Engineer: The target is a polyketide cyclase / dehydrase and lipid transport protein from Methanomethylovorans, or possibly one domain of it: MKRICTTINIQALPKDVWEVLADLKEYHAWNPFITHVSGKLQIGELLEVQFKTNDFLKINLKPVVLNTEVNREIRWKGQFWVKGLLDGEHLFRIEEMEDGSVHFINCEKFTGLLVPLFMYLIKEDTENGFNAMNEQLKIIAEKRKANRDP

The starting design is a minibinder of 67 residues: NILQEWADLVRRLRSEIRAQEDDSPENRQTLAFFRFMLSRLERLLDRLARGGPEGEADLAAAEEAAS

Predicted complex (target, then binder):
Amino acid sequence: MKRICTTINIQALPKDVWEVLADLKEYHAWNPFITHVSGKLQIGELLEVQFKTNDFLKINLKPVVLNTEVNREIRWKGQFWVKGLLDGEHLFRIEEMEDGSVHFINCEKFTGLLVPLFMYLIKEDTENGFNAMNEQLKIIAEKRKANRDP
Amino acid sequence: NILQEWADLVRRLRSEIRAQEDDSPENRQTLAFFRFMLSRLERLLDRLARGGPEGEADLAAAEEAAS
Repeated sequence: MKRICTTINIQALPKDVWEVLADLKEYHAWNPFITHVSGKLQIGELLEVQFKTNDFLKINLKPVVLNTEVNREIRWKGQFWVKGLLDGEHLFRIEEMEDGSVHFINCEKFTGLLVPLFMYLIKEDTENGFNAMNEQLKIIAEKRKANRDP
Repeated sequence: NILQEWADLVRRLRSEIRAQEDDSPENRQTLAFFRFMLSRLERLLDRLARGGPEGEADLAAAEEAAS
């Protein structure tokens, strides 16, 4: 089992980050890594998720929502194609810091037969994708804060 | 050993790709990704089978990734 985890600090409230993160239908407009999400953000529901592994390749999956906590966490788990070849559990976590700002955590846990090959070939592209998403989330959430408290 | 494990993966991926009959745009994107993975795995096996510095470097990197 291998993990890819990224973090970013966001100068906004947990609710500013959550409102962007939980608005699944808008991901296509801002998220350079997760290019489409549809479905109901509720434990046990199946989502449809498309993400971009690099400039040329997209993967579609139908993960099940494992957890959703307003202003705190979204977790889902799915298979990328055939069960047991390459499976992933994704975590978005919002941690409020003492100054009221957010430490945002974006992780994926990989399991399956292809994990060594995936980590060898695509780990860096995946980390870059997570970080690109984190940067856009930061920009949008901080704009929401700024518009609320001018 | 990692050579046999990867040879088994090549056979598994080929079999799964050949079995695929769904030609939707969504499935074609997924197949393209796994064909990419297959192609890279085949290249790695070829380099390992030939030996030499590239094969030894790839083996070390694959063993690191598997650990």

How does it sit on the target?

Analyst: All structures and outcomes here are computed, not measured. The binder lays three helices against a largely hydrophobic surface. From helix 1, L9, R12, L13, E16 and I17 cover target W81, V82, L85, L113 and L114. Helix 2 presses F33, F34, F36 and M37 against a patch that includes target L57, F80, W81, L117, F118 and I122, while its Q29 hydrogen-bonds to target Q50 and N60. Helix 3 reaches target K2, P116 and Y120. Each step is compared with the parent, meaning the best design up to that point.

Engineer: Briefly, what does R12Q do to binding?

Analyst: It impairs predicted binding. In helix 1, R12 rests against target L85, and with glutamine there the binder cannot be placed reliably. Arginine's long aliphatic stem may cover that leucine in a way the shorter side chain cannot. The parent keeps R12.

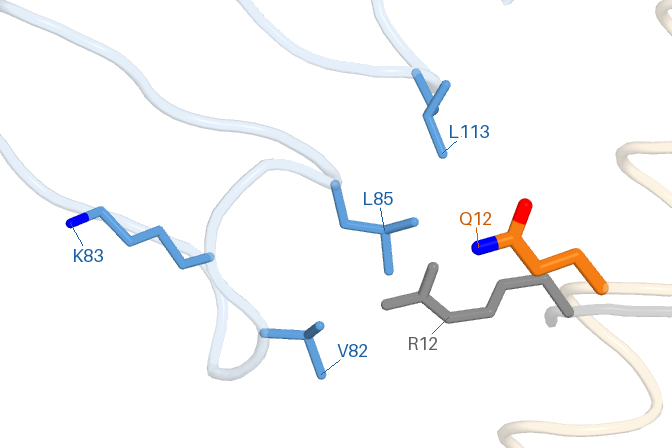
R12Q near target V82, K83, L85 and L113, with the old side chain in gray, the new one in orange and target residues in blue. Only one of the repeated predictions is pictured each time, with dashes for its possible hydrogen bonds; only those that persist from model to model count as bonds in the text.

Engineer: So if I introduce A66V, does binding go down?

Analyst: No, it is predicted to hold steady. Alanine and valine at this helix 3 position both touch target P116, so the extra bulk finds no new partner. The mutation is not kept.

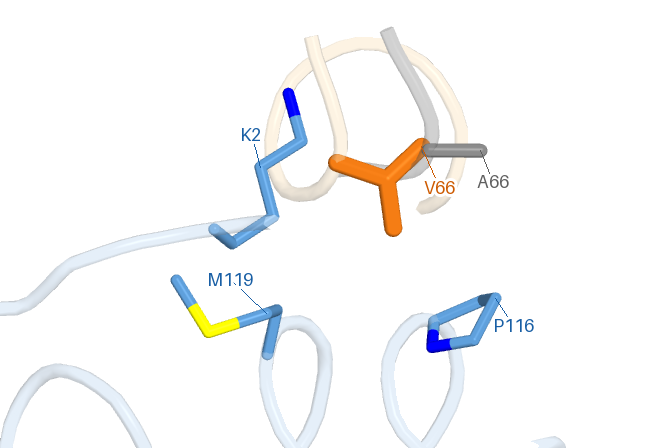
A66V with target K2, P116 and M119, the old binder laid onto the new pose.

Engineer: How does F34H stack up against the parent?

Analyst: Behind it in predicted binding. F34, in helix 2, nestles among target F80, W81 and L114, whereas the histidine variant has no dependable pose. A smaller, more polar ring is probably a poor match for such greasy neighbours. F34 stays.

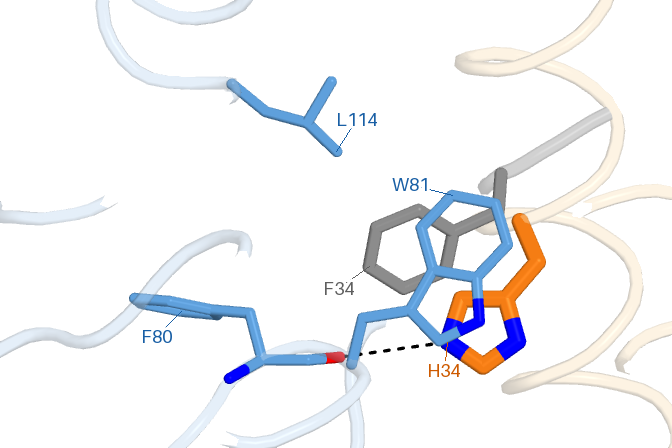
F34H with target F80, W81 and L114.

Engineer: Is L9E affinity-enhancing, affinity-reducing or affinity-neutral?

Analyst: Affinity-enhancing, as modelled. L9 in helix 1 lies against target L113 and L114, while the glutamate makes no lasting contact, and the binder shifts. Its R12 leaves target L85, and its E16 leaves target W81 and V82. In exchange, binder L3 and W6 meet target Y120, and binder Q29 gains a hydrogen bond to the backbone of target N60. The benefit plausibly comes from this new seating. L9E joins the parent.

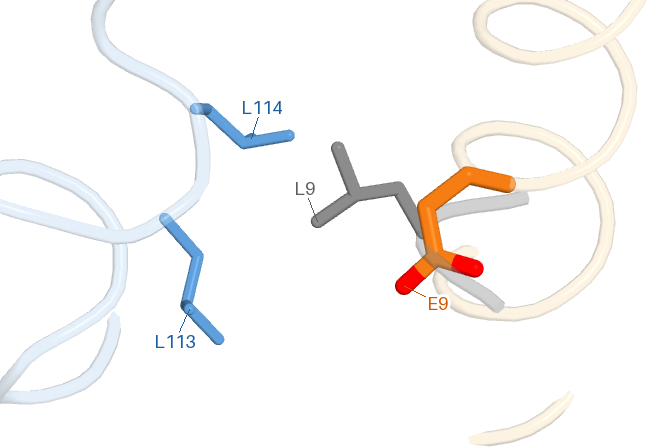
L9E with target L113 and L114.

Engineer: In short, A65E and binding?

Analyst: The prediction is an improvement. In the parent, A65 of helix 3 touches only target Y120. Glutamate stretches along target P116, M119 and Y120, and forms both a salt bridge and a backbone hydrogen bond with target K2. Either its charge or its reach could be responsible. A65E is carried forward.

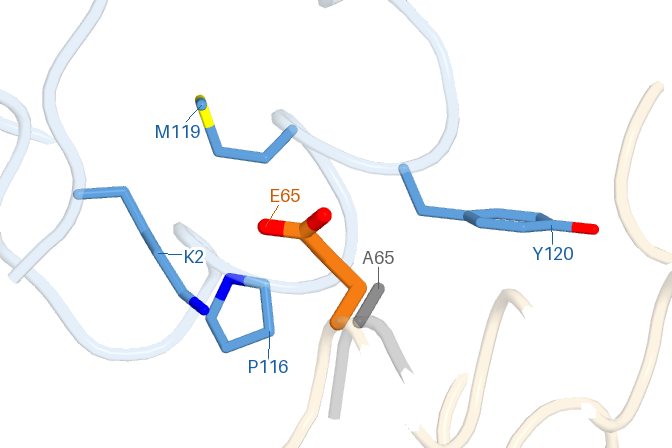
A65E with target K2, P116, M119 and Y120.

Engineer: If I introduce L44P, does binding drop?

Analyst: No, predicted binding goes up. L44 in helix 2 leans on target Y120, which the proline only grazes. Binder A61 now meets Y120, but binder D58 loses its backbone hydrogen bond to it, and binder F33 and E65 let go of target I59 and P116, respectively. Proline usually disrupts a helix, and these contacts do not explain the gain. L44P enters the parent.

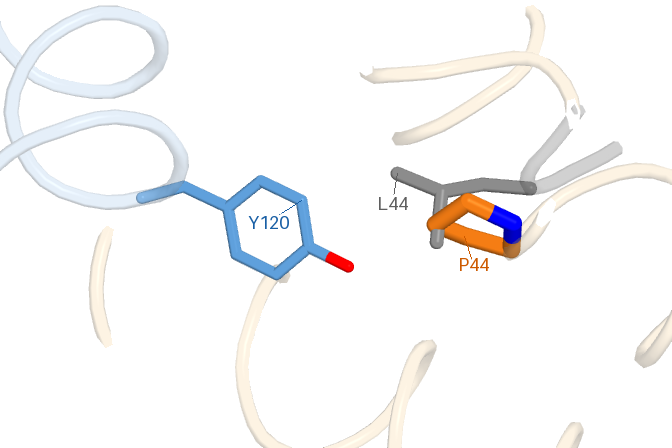
L44P beside target Y120.

Engineer: How does W6T together with F33D compare with the parent?

Analyst: Far behind it in computed binding. W6 in helix 1 covers target P116, L117 and Y120, and F33 in helix 2 sits against target L57, W81 and F118. The variant has no trustworthy placement. Shrinking one aromatic side chain and turning another into an acid probably strips away hydrophobic packing, though the blame cannot be divided. Neither is kept.

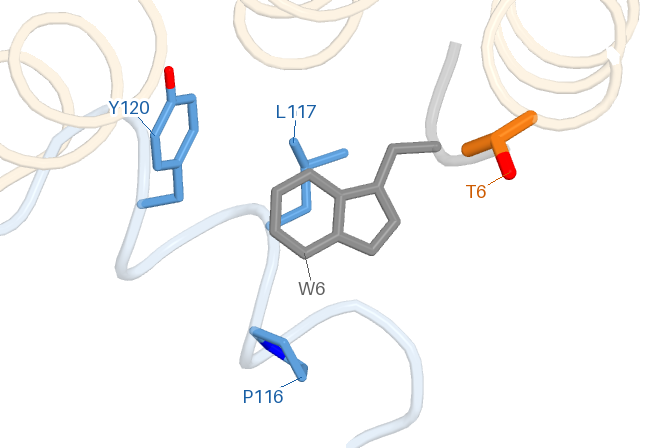
W6T with target P116, L117 and Y120, the variant laid onto the earlier design's pose.

Engineer: How would you categorise E65D for affinity?

Analyst: Strongly affinity-reducing, by prediction. Aspartate at this helix 3 site keeps the backbone hydrogen bond to target K2 and the contact with target Y120, but loses the salt bridge and target M119. Elsewhere, binder A61 leaves Y120 and binder F36 picks up target F56. The charge is unchanged, so the missing methylene, and thus shorter reach, is the likely cause. E65 stays.

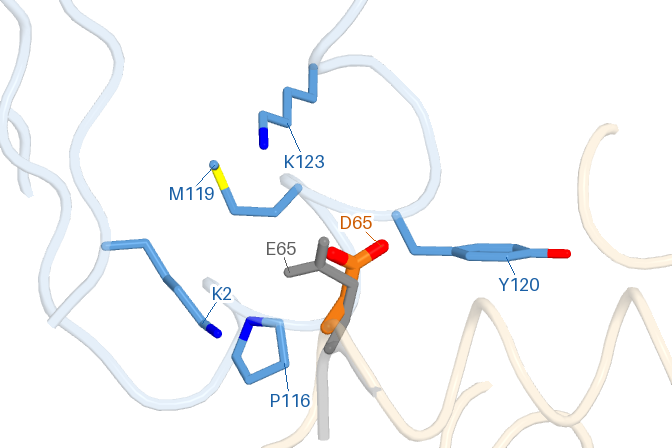
E65D with target K2, P116, M119, Y120 and K123.

Engineer: Briefly, T30S and binding?

Analyst: No real effect is predicted. T30 in helix 2 only brushes target W81 and V82, and serine holds no stable contact. Binder F33 and M37 come off W81, while F33 gains target L86. Threonine's methyl group seems to contribute little, and the parent is unchanged.

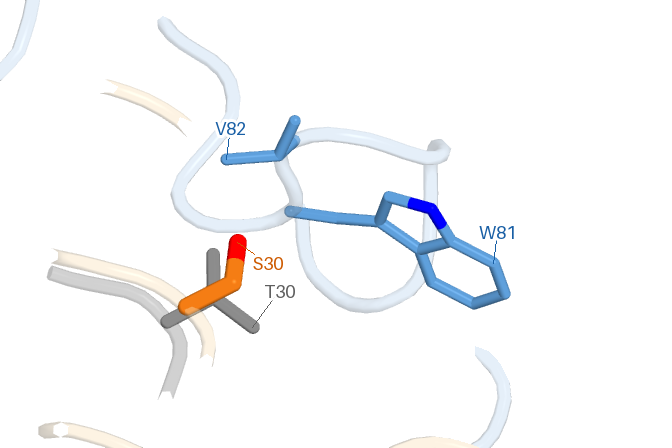
T30S with target W81 and V82.

Engineer: And if I put in E65M, does binding go down?

Analyst: No, it is expected to stay about the same. Methionine cannot form the salt bridge from helix 3 to target K2, yet it retains the backbone hydrogen bond and still lies along target M119 and Y120. Alanine and aspartate both miss M119 and fare worse than glutamate, which suggests that length matters more here than charge. The parent retains E65.

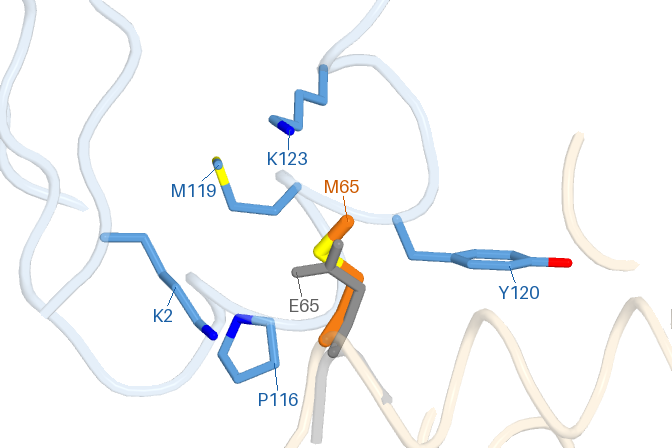
E65M with target K2, P116, M119, Y120 and K123.

Engineer: Where does L13N plus P44Y stand against the parent?

Analyst: Far behind on predicted binding. L13 in helix 1 spans target L85 and L114, but asparagine keeps only L85. In helix 2, tyrosine settles against target Y120, which proline hardly reaches. Binder F33 trades target F118 for I59, binder D58 and E65 recover their contacts with target Y120 and P116, and binder A61 loses Y120. A polar amide among leucines may be costly, as may giving up the proline, but this step cannot separate them. Both are dropped.

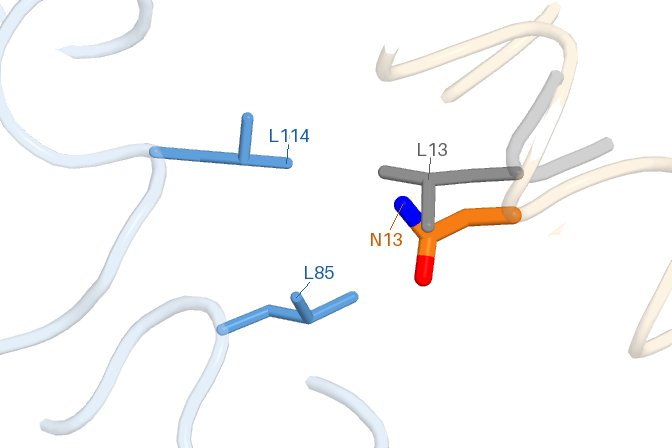
L13N with target L85 and L114.

Engineer: Which affinity category fits V10F with Q29M?

Analyst: Affinity-reducing, and the predicted loss is large. V10 in helix 1 just skims target L117, while Q29 in helix 2 hydrogen-bonds to target N60, including its backbone. No reliable pose emerges for the pair. Methionine cannot replace the amide's hydrogen bonds, and phenylalanine may crowd a site sized for valine, so either could be at fault. The parent stands.

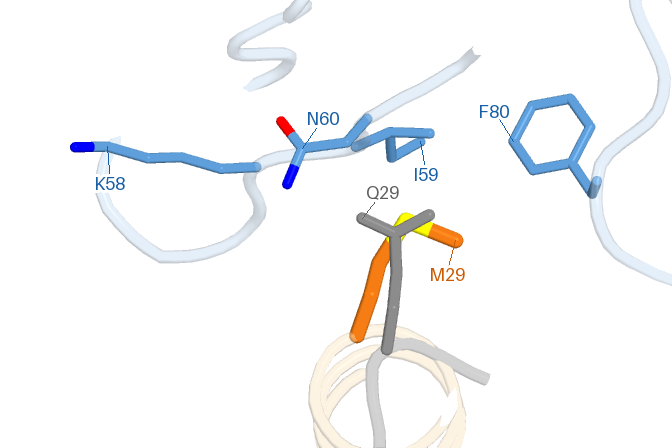
Q29M with target K58, I59, N60 and F80.

Engineer: In brief, what does F33L do to binding?

Analyst: Essentially nothing, as computed. Leucine at this helix 2 position still meets target L57 and W81, though it loses target F118. A smaller hydrophobic side chain apparently serves about as well as the ring. The parent keeps F33.

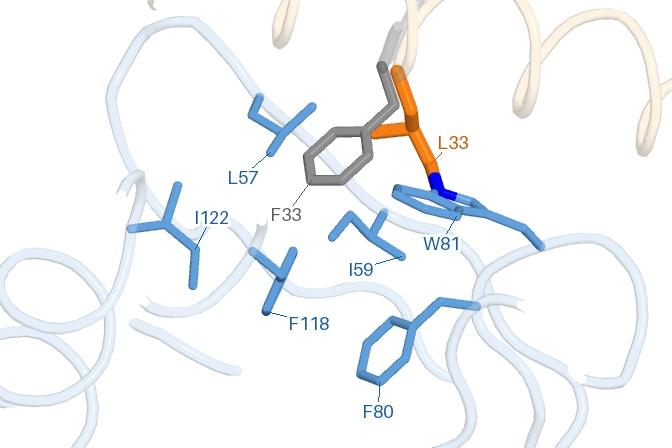
F33L with target L57, I59, F80, W81, F118 and I122.

Engineer: So with W6M, does binding go down?

Analyst: Yes, it is predicted to drop. Methionine in helix 1 holds on to target P116 and L117 but misses target Y120, and binder E65 regaining P116 does not make up the difference. Tryptophan's broad ring probably spans this patch better than a narrow, flexible chain. W6 stays.

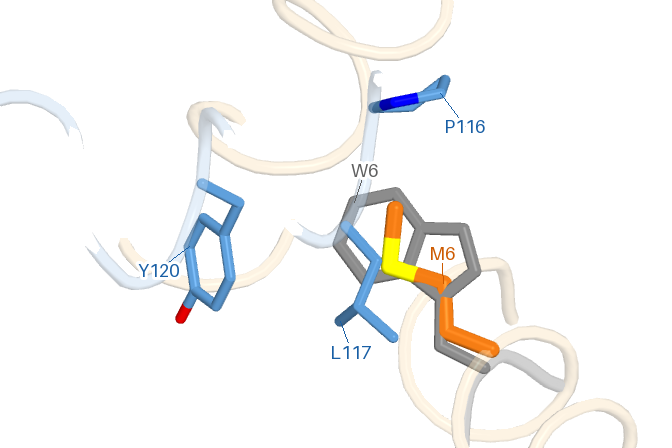
W6M with target P116, L117 and Y120.

Engineer: How does A66V stack up when made on the current parent?

Analyst: Roughly level in modelled binding. A66 in helix 3 now barely reaches target P116. Valine makes fuller contact, and binder E65 touches P116 too, but extra packing at this edge seems to add little. Again it is not kept.

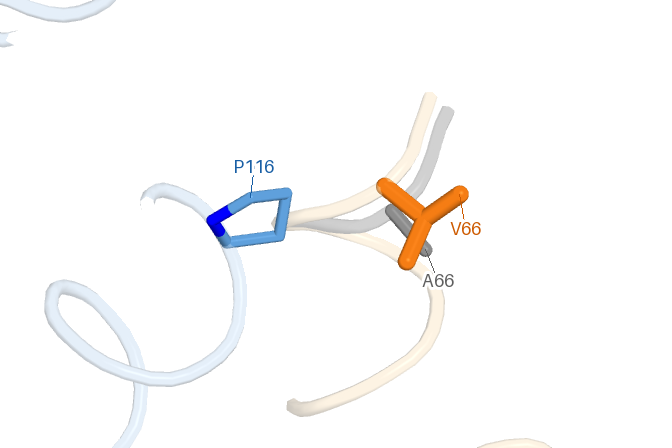
A66V beside target P116.

Engineer: Categorise L3S with Q29Y: does it enhance affinity, reduce it or leave it alone?

Analyst: It sharply reduces predicted affinity. L3 in helix 1 rests on target Y120, Q29 ties helix 2 to target N60, and the variant cannot be positioned with confidence. Serine offers little hydrophobic surface, and tyrosine is unlikely to reproduce glutamine's hydrogen bonds. Both Q29 replacements come with a second mutation, so the importance of Q29 remains an inference. Neither mutation is adopted.

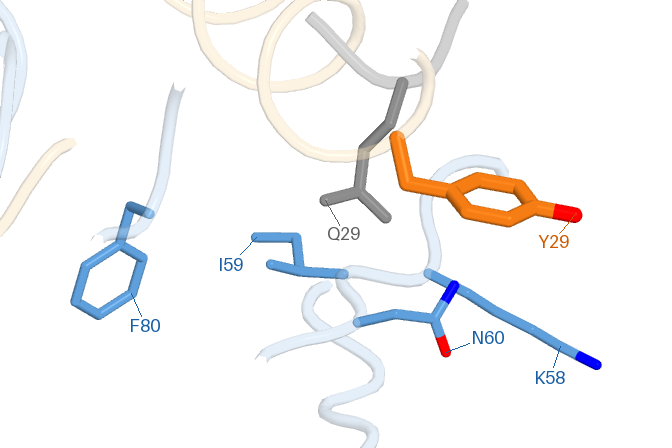
Q29Y with target K58, I59, N60 and F80, the variant laid onto the earlier design's pose.

Engineer: Briefly, I17V with T30V, and binding?

Analyst: The pair improves predicted binding. In helix 1, I17 has no persistent contact in the parent, whereas V17 meets target W81. In helix 2, T30 only brushes target W81 and V82, while V30 sits against target F80 and W81. Binder F33 and M37 release W81, and F33 gains target I59, F80 and L86. Swapping threonine's hydroxyl for a methyl plausibly suits the aromatic loop, but neither valine can be credited alone. Both are carried forward.

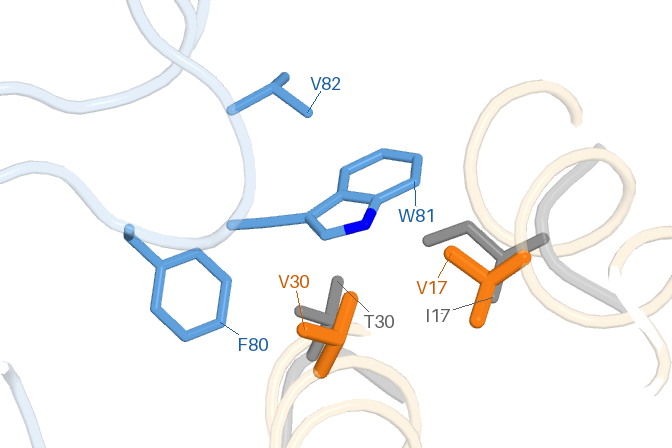
T30V and I17V with target F80, W81 and V82.

Engineer: Which design is best overall?

Analyst: The one carrying L9E, I17V, T30V, L44P and A65E. It is predicted to bind far better than the start, and its interface is modelled with confidence. Its sequence is: NILQEWADEVRRLRSEVRAQEDDSPENRQVLAFFRFMLSRLERPLDRLARGGPEGEADLAAAEEEAS

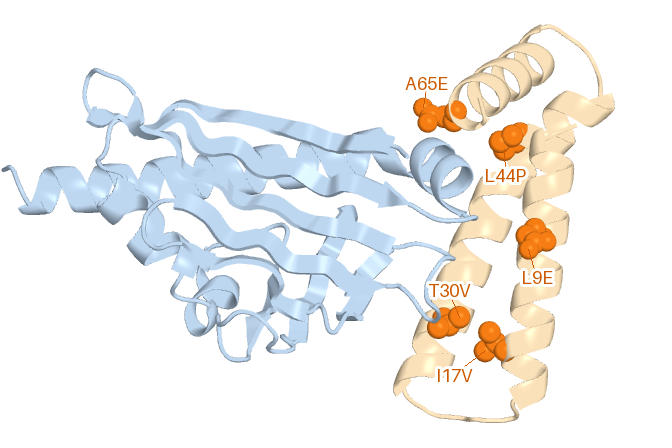
The whole final complex, with the target in pale blue, the binder in pale orange and side chains that differ from the start as orange spheres.

Engineer: What does this target want from a binder?

Analyst: The predictions favor broad hydrophobic coverage with a few polar anchors. Around target F80 and W81, they favor nonpolar side chains such as binder L13, V17, V30 and F34. Binder F33, F36 and M37 cover the surface running from target L57 to F118 and I122, and position 33 accepts leucine as well as phenylalanine. Target Y120 is surrounded by binder L3, W6, A61, A62 and E65. Position 6 does best with its large ring, and position 65 with a side chain long enough to reach target M119, charged or not. Binder Q29, hydrogen-bonded to target N60, looks worth preserving.

The predictions also favor E9 and P44 in the binder, though those gains may be particular to this scaffold and pose, and they are indifferent to valine at 66. They argue against a short side chain at 65, histidine at 34, methionine at 6 and, in the starting pose, glutamine at 12. Less certainly, since the evidence comes from paired mutations, they disfavor polar replacements at binder positions 3, 6, 13 and 33.